The target was a DUF3168 domain-containing protein from a marine sediment metagenome.

Target sequence: MNPPQKDIAEILVDQGSLSLIIGTNLFHTRMPDSPVDLVCIFDNPGAAPLLSYDKATSDYYFSSVSVQVRNTSYASAYSQLFAIFEFLHGESGIVEAGTLYMLIKALDDPRLLHYDENDNPVLLVNFEVQRRDN

Starting binder: SRLEELKEYLRNLVRERLGEIDPERVEEFLQEIRSVGSPEELMFSFLEFMRKLMKENNRARARGRSGSGAVRARLKQALIDFNDQFIAVLRSQ

The two are predicted to dock like this:
Amino acid sequence: MNPPQKDIAEILVDQGSLSLIIGTNLFHTRMPDSPVDLVCIFDNPGAAPLLSYDKATSDYYFSSVSVQVRNTSYASAYSQLFAIFEFLHGESGIVEAGTLYMLIKALDDPRLLHYDENDNPVLLVNFEVQRRDN
Amino acid sequence: SRLEELKEYLRNLVRERLGEIDPERVEEFLQEIRSVGSPEELMFSFLEFMRKLMKENNRARARGRSGSGAVRARLKQALIDFNDQFIAVLRSQ
């Protein structure tokens, strides 16, 4: 089972209308210094797995990711982040790298996280990612 | 039983929210789930049904048909609502 931020990044690549390419404008786990305009997916603290005395329920994970967008313009960052949010919120039944993503659910709406040291805005949305081995 | 409780919830959800979107697929789905033997199997059956509806709605959106955005929102909300009920039933054990 991969880290969830890696799989979410691959899921975003597969949505061609977002025009995201890992290594070019989409990254995960660590936000690079360049390019200025980028999307980066981080892991967040998740909830405890659904534990059970049987195999089926012990495999259900409540992971979390943060989707962050940096841009030179707040309006451009918000527009890009909103498109990602609109795509991901309520997505279900996606198989990525042997993991079944049962549901991807936004925990909040797009908002400003902070301005970086070069005064570029960074916006975020947090998602709960319900998943299990496929 | 908990499975029959989930089936009843899902039946009502699908009829109420999705019945106008594709009544033929809804009826077909409701027949298929009668024989489902577990909550997990029920969830997988529902996910497959919703994937078909979403694929058709995605084609309608690509063609610019009005109302397809509202249909997409209704499909996503139905997924979220059933998933919440499914998890709540599993956790109530």
């Amino acid at each position: 089972m991969n880290p969830p931020q890696k799989d979410i990044a691959e899921i975003l690549v597969d949505q061609g209308s977002l025009s995201l390419i890992i290594g070019t404008n989409l990254f995960h786990t660590r936000m690079p210094d360049s390019p200025v305009d980028l999307v980066c997916i981080f892991d967040n603290p998740g909830a405890a797995p659904l534990l059970s005395y049987d195999k089926a329920t012990s495999d259900y994970y409540f992971s979390s990711v943060s989707v962050q967008v940096r841009n030179t313009s707040y309006a451009s960052a918000y527009s890009q982040l909103f498109a990602i949010f609109e795509f991901l919120h309520g997505e279900s039944g996606i198989v990525e790298a042997g993991t079944l993503y049962m549901l991807i659910k936004a925990l909040d709406d797009p908002r400003l996280l902070h301005y970086d040291e070069n005064d570029n805005p960074v916006l975020l949305v947090n998602f709960e990612v319900q998943r299990r081995d496929n | 039983s908990r499975l029959e409780e989930l089936k009843e919830y899902l039946r009502n959800l699908v009829r109420e929210r999705l019945g106008e979107i594709d009544p033929e697929r809804v009826e077909e789905f409701l027949q298929e789930i009668r024989s489902v033997g577990s909550p997990e199997e029920l969830m997988f059956s529902f996910l497959e049904f919703m994937r078909k509806l979403m694929k058709e709605n995605n084609r309608a959106r690509a063609r610019g048909r009005s109302g397809s955005g509202a249909v997409r929102a209704r499909l996503k909300q139905a997924l979220i609502d059933f998933n919440d009920q499914f998890i709540a039933v599993l956790r109530s054990q």

All structures and binding effects described here were computed, not measured.

The first mutant swapped I to T at position 87 and R to N at position 91, in binder helix 4. I87 had packed against the target's Y60 and F62, and R91 against F62. Binding-wise, it was predicted to be severely impaired. No reliable pose emerged. Polar replacements may have suited this aromatic patch poorly, though neither swap could be blamed alone.

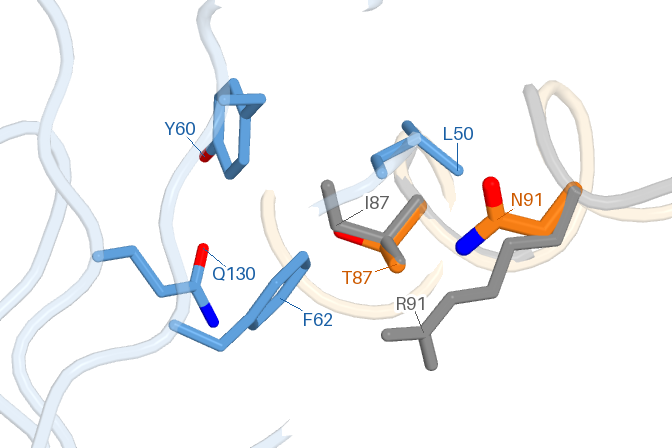
The swaps to T87 and N91 overlaid on the parent's pose near target Y60 and F62, with old side chains gray, new ones orange and target residues blue. In every panel, a dashed line is a polar contact in that particular model; only those that persist from model to model count as bonds in the text.

The same I87 was then swapped alone, I to V. The modelled interface was plausibly more stable, and this mutant became the parent. V87 kept target F62 but lost Y60, so the contacts did not explain the gain.

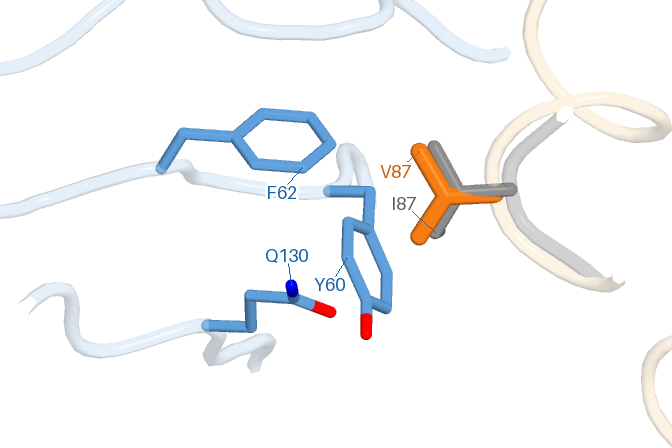
I to V at position 87, beside target Y60 and F62.

Next came R to E at position 72 in helix 4, where the arginine only grazed target E86, F87 and E91. This left predicted affinity about as it was, and the parent stayed. E72 made no lasting contact, and binder K76 lost target H89. Tolerance of a charge reversal suggested a peripheral position.

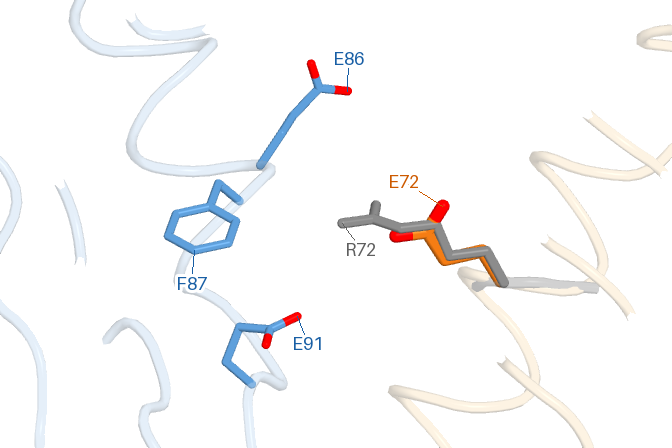
R to E at position 72, near target E86, F87 and E91.

With R to K at the same loosely engaged position 72, computed binding appeared unaffected. K72 also found no stable partner, so charge seemed to matter little here. The arginine stayed.

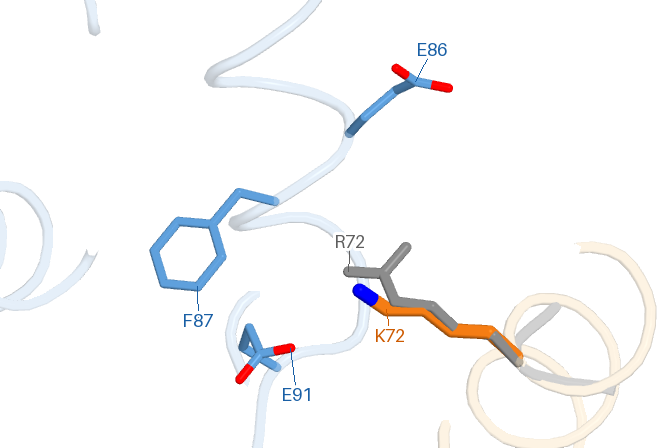
R to K at position 72, near target E86, F87 and E91.

Another mutant combined M to F at position 43 in helix 3, which rested on target M102, with I to V at position 80 in helix 4, which rested on target H89 and G90. Carrying both, the binder was expected to attach about as firmly, and neither was kept. F43 retained M102 and V80 touched H89 and K105, while binder K76 lost H89. Both replacements were hydrophobic, perhaps explaining the tolerance.

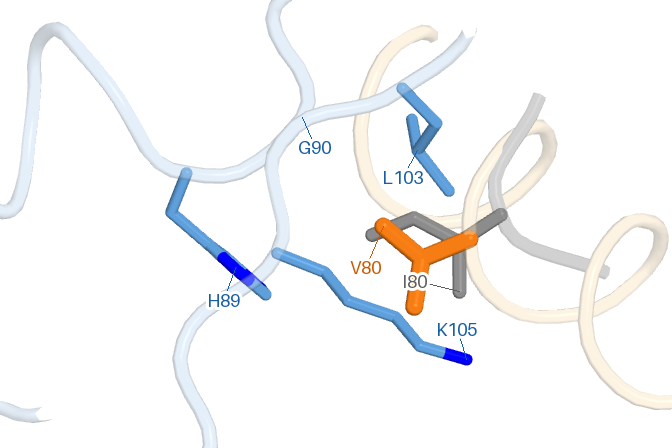
I to V at position 80, with target H89, G90, L103 and K105.

K to H at position 76 altered a helix 4 lysine that hydrogen-bonded to the target backbone at E86, F87 and H89, packed against H89 and G90, and formed a salt bridge with E91. The variant's predicted binding was impaired, and it was dropped. H76 held only H89, by packing and a backbone hydrogen bond. Shorter and mostly neutral, histidine probably could not replace an ammonium group serving several acceptors.

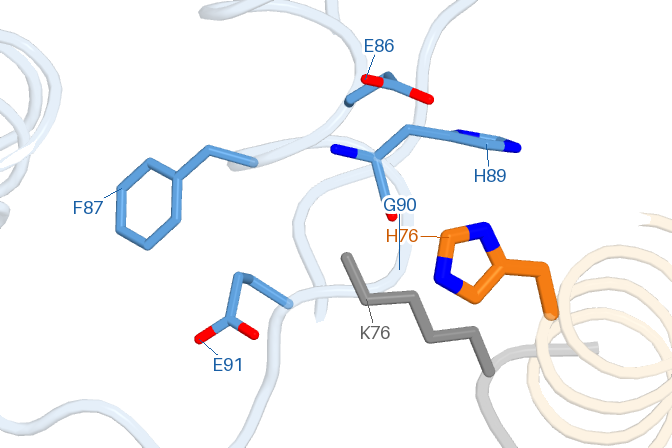
K to H at position 76, beside target E86, F87, H89 and E91.

I to S at position 80 replaced the side chain lying on target H89 and G90. The interface was predicted to be far less stable, and the parent stayed. No dependable pose was found, suggesting that this site needed more nonpolar surface than serine offered.

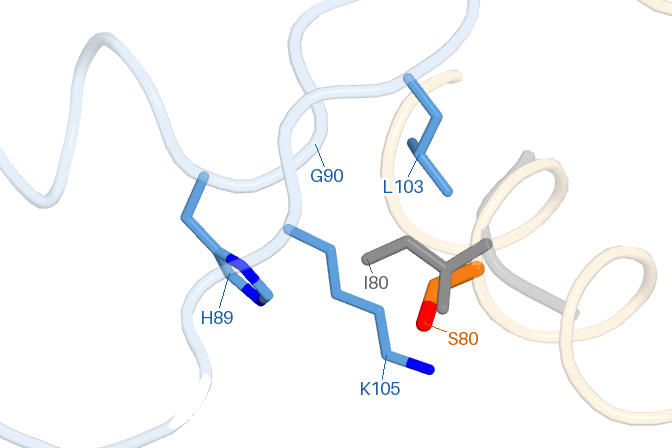
I to S at position 80, near target H89 and G90.

K to S at position 76 revisited the lysine bound to the target's backbone and E91. It weakened predicted affinity and was discarded. S76 merely brushed target H89 and G90, and binder R91 lost target F62. Again, reach and charge seemed to be missing.

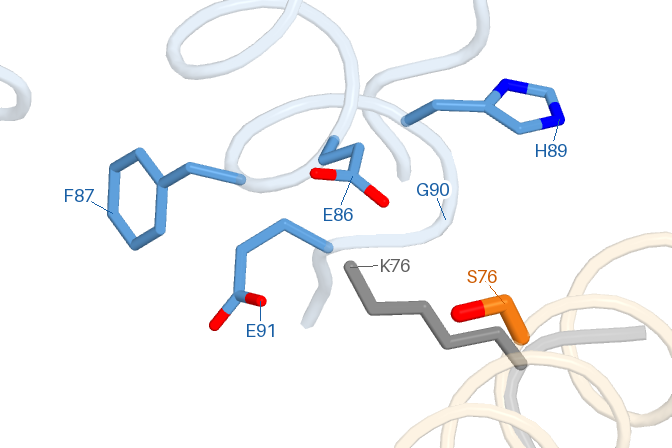
K to S at position 76, beside target H89, G90 and E91.

Helix 3 then took E to W at position 40, F to L at 44 and L to Y at 47. E40 had skimmed target R132, F44 had packed against L100 and M102, and L47 against M102. In their presence, modelled binding appeared unaffected, and the parent stayed. W40 reached target L50 and Y60, and L44 and Y47 both touched M102, but position 44 lost L100, and binder F86 and L90 lost Y60. Gains and losses may have cancelled.

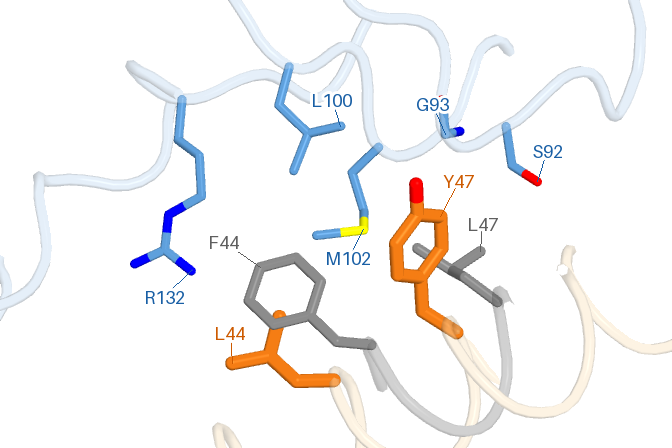
F to L at position 44 and L to Y at 47, near target L100 and M102.

R to K at position 91 changed a residue now lying against target L50 and F62. The binder was expected to attach with similar firmness, and the arginine stayed. K91 kept only L50, where its aliphatic stem presumably sufficed.

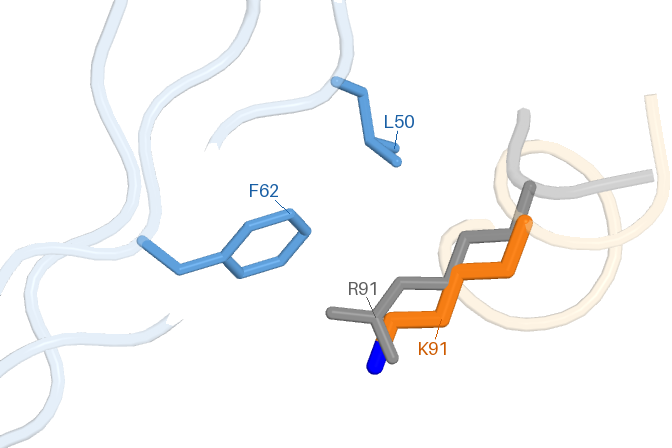
R to K at position 91, with target L50 and F62.

The following mutant paired M to N at position 50 in helix 3 with N to F at position 83 in helix 4. M50 had no regular partner, while N83 touched target L103 and hydrogen-bonded to Q130. Predicted binding was improved, making this the parent. N50 remained unengaged, F83 packed against target M102 and L103, and binder R91 lost target F62. Hydrophobic burial may have outweighed the lost hydrogen bond, although neither swap was tested alone.

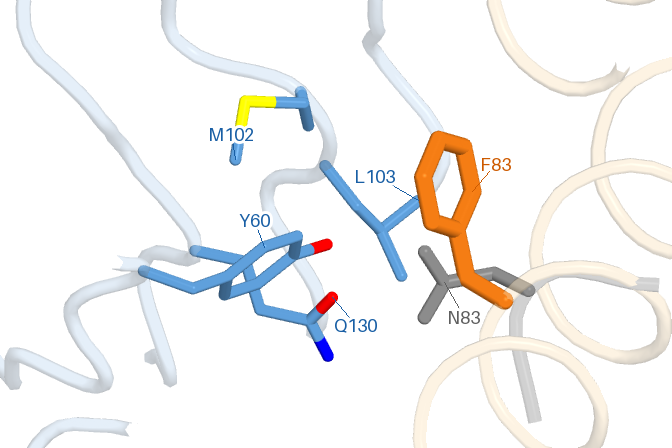
N to F at position 83, among target M102, L103 and Q130.

I to Y at position 80 put a ring where isoleucine had met target H89 and G90. The computed interface was much less stable, and the swap was dropped. Y80 hydrogen-bonded to H89 and touched G90, L103 and K105, and binder R72 paired with target E86. However, K76 lost its bonds to the target's F87 backbone and E91, so the ring probably disturbed that anchor.

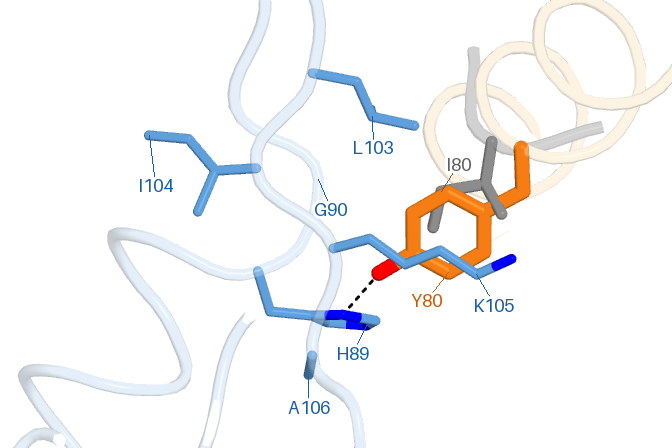
I to Y at position 80, with target H89, G90, L103 and K105.

M to K at position 54 involved a helix 3 residue with no consistent target contact. It improved predicted affinity and was carried forward. K54 formed a salt bridge with target E91, as did binder R72. An idle methionine had apparently been within reach of a useful acid.

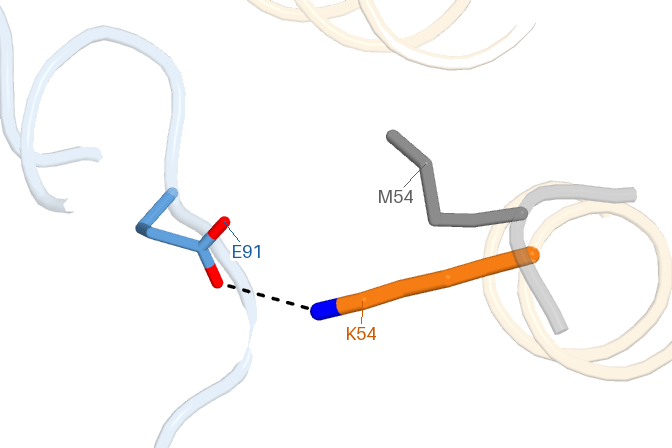
M to K at position 54, near target E91.

Then came R to K at position 51 in helix 3, with Q to I at 85 and F to L at 86 in helix 4. Only F86 had touched the target, at Y60. Computed binding appeared enhanced, and this became the parent. None of the new residues made a persistent contact, leaving the gain unexplained.

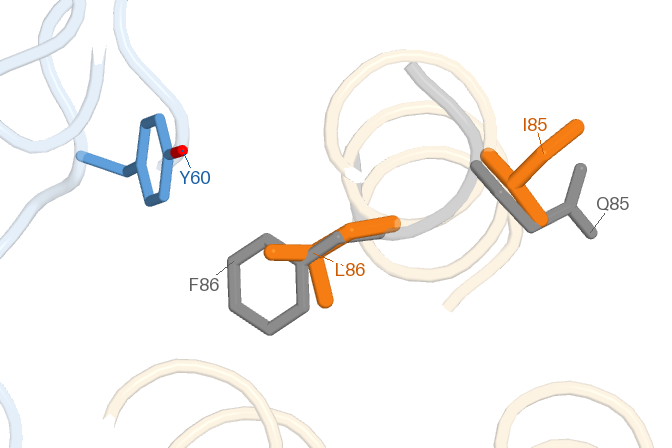
Q to I at position 85 and F to L at 86, near target Y60.

The next mutant carried L to E at position 47, L to F at 79 and I to L at 80. L47 had grazed target S92, G93 and M102, while in helix 4, L79 lay on S92 and I80 on H89 and G90. The binder was expected to attach far less firmly, so the parent stayed. E47 touched M102, F79 kept S92, and L80 added L103 and K105. Among other shifts, binder E40 lost a salt bridge to target R132. Crowding or an acid against methionine may have hurt, but the swaps could not be separated.

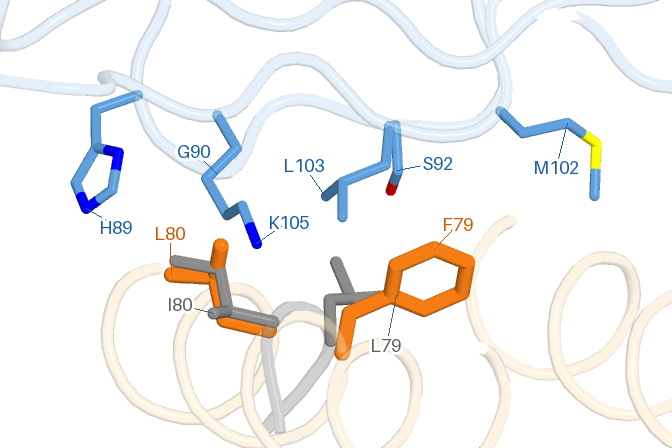
L to F at position 79 and I to L at 80, near target H89, G90 and S92.

L to A at position 79 shortened the side chain on target S92. The variant was predicted to bind better and became the parent. A79 only skimmed target G90, S92 and L103, but binder L47 now packed against S92 and K54 hydrogen-bonded to its backbone. R72 traded target E91 for the E86 backbone. Less bulk perhaps let the target loop settle against helix 3.

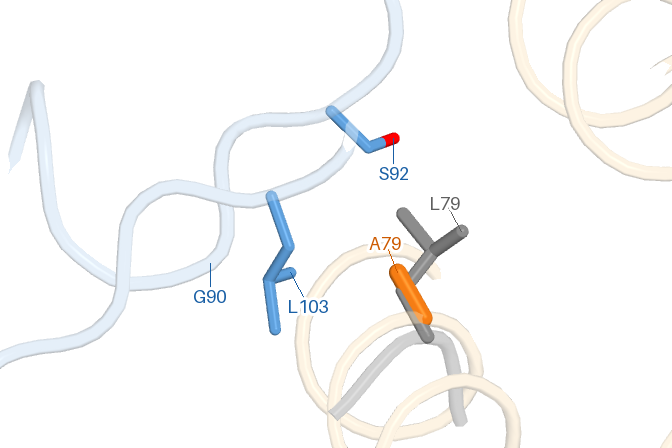
L to A at position 79, with target G90, S92 and L103.

Helix 4 next took R to M at position 72, A to F at 79 and R to F at 91. R72 had bound the target's E86 backbone, A79 had brushed the S92 loop, and R91 had rested on L50 and F62. The modelled interface was far less stable, and nothing was kept. M72 disengaged, F79 touched S92, and F91 met L50 and Y60, while binder F44 lost target R132 and K76 lost H89. Renewed bulk at 79 was a plausible but unisolated cause.

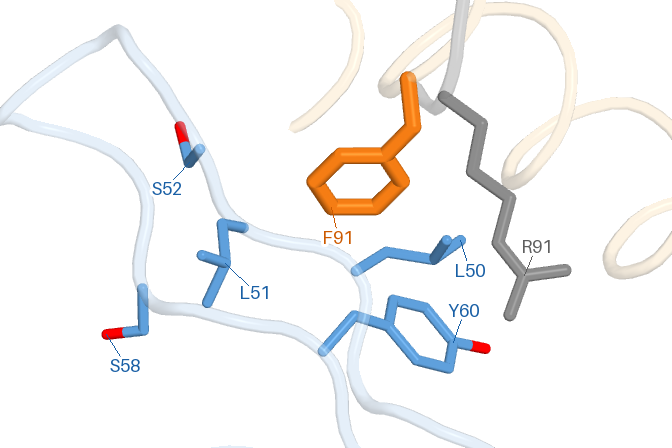
R to F at position 91, with the parent overlaid on the new pose near target L50 and Y60.

E to R at position 40 reversed the charge paired with target R132. Predicted affinity remained about the same, and the glutamate stayed. R40 sat near the like-charged R132 but packed against target T57 and hydrogen-bonded to the S58 backbone, perhaps compensating. Binder R72 lost its backbone bond.

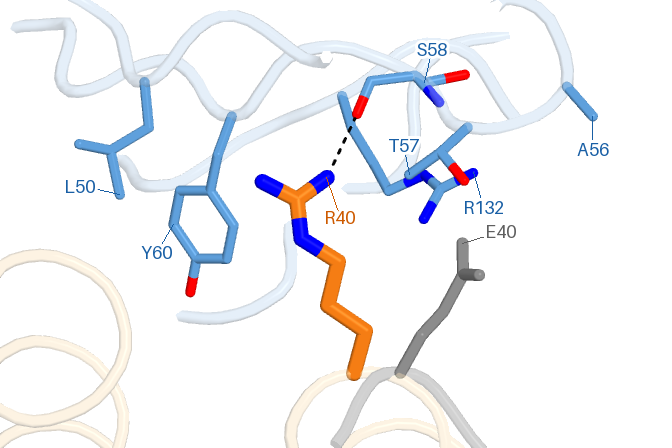
E to R at position 40, near target T57, S58 and R132.

Another helix 4 mutant combined K to L at position 76, I to V at 80 and L to F at 90. K76 had held the target's backbone and E91, I80 had covered H89 and G90, and L90 had touched Y60. Computed binding appeared diminished, and the parent stayed. L76 only packed against G90 and E91, V80 made glancing contacts, and F90 kept Y60. Binder R72 moved to the target's F87 backbone and E91. The missing lysine was the likeliest cause, given the earlier swaps there.

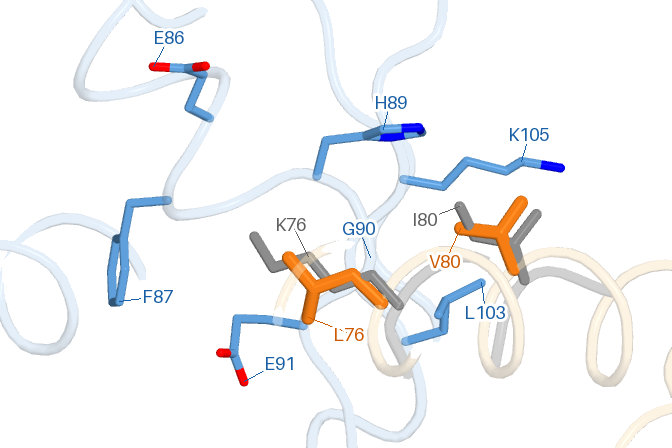
K to L at position 76 and I to V at 80, near target H89, G90 and E91.

The best design was therefore the parent that acquired A79, which also carried N50, K51, K54, F83, I85, L86 and V87. It was predicted to bind far better than the start, with a confidently modelled interface.

Final binder: SRLEELKEYLRNLVRERLGEIDPERVEEFLQEIRSVGSPEELMFSFLEFNKKLKKENNRARARGRSGSGAVRARLKQAAIDFFDILVAVLRSQ

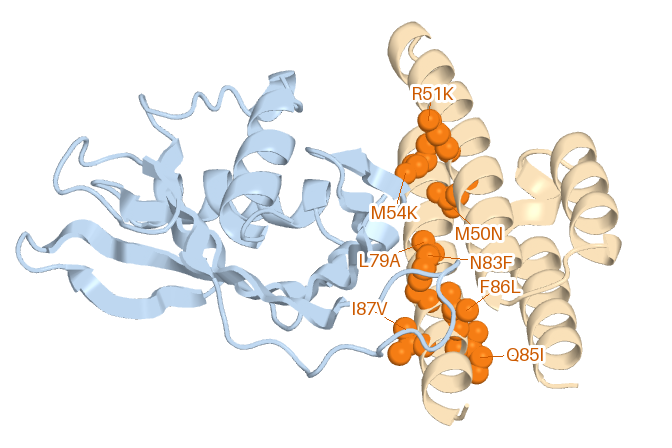
The final complex, with the target pale blue, the binder pale orange and side chains changed from the start as orange spheres.

For this target, the predictions favored lysine at binder position 76, gripping the backbone of the target's E86 to H89 stretch and pairing with E91, supported by another lysine at 54. They favored a small residue at 79 and a beta-branched hydrophobic one at 80, preferably isoleucine. The best design also set F83 against target M102 and L103, and V87, L90 and the stem of R91 against the L50, Y60 and F62 patch. Hydrophobic residues at 43, 44 and 47 covered target M102, L100 and S92, while D84 paired with target K105. Positions 40 and 72 tolerated either charge. The predictions argued against replacing K76 or putting serine or tyrosine at 80 and, less certainly, against bulk at 79 or short polar residues at 87 and 91 together.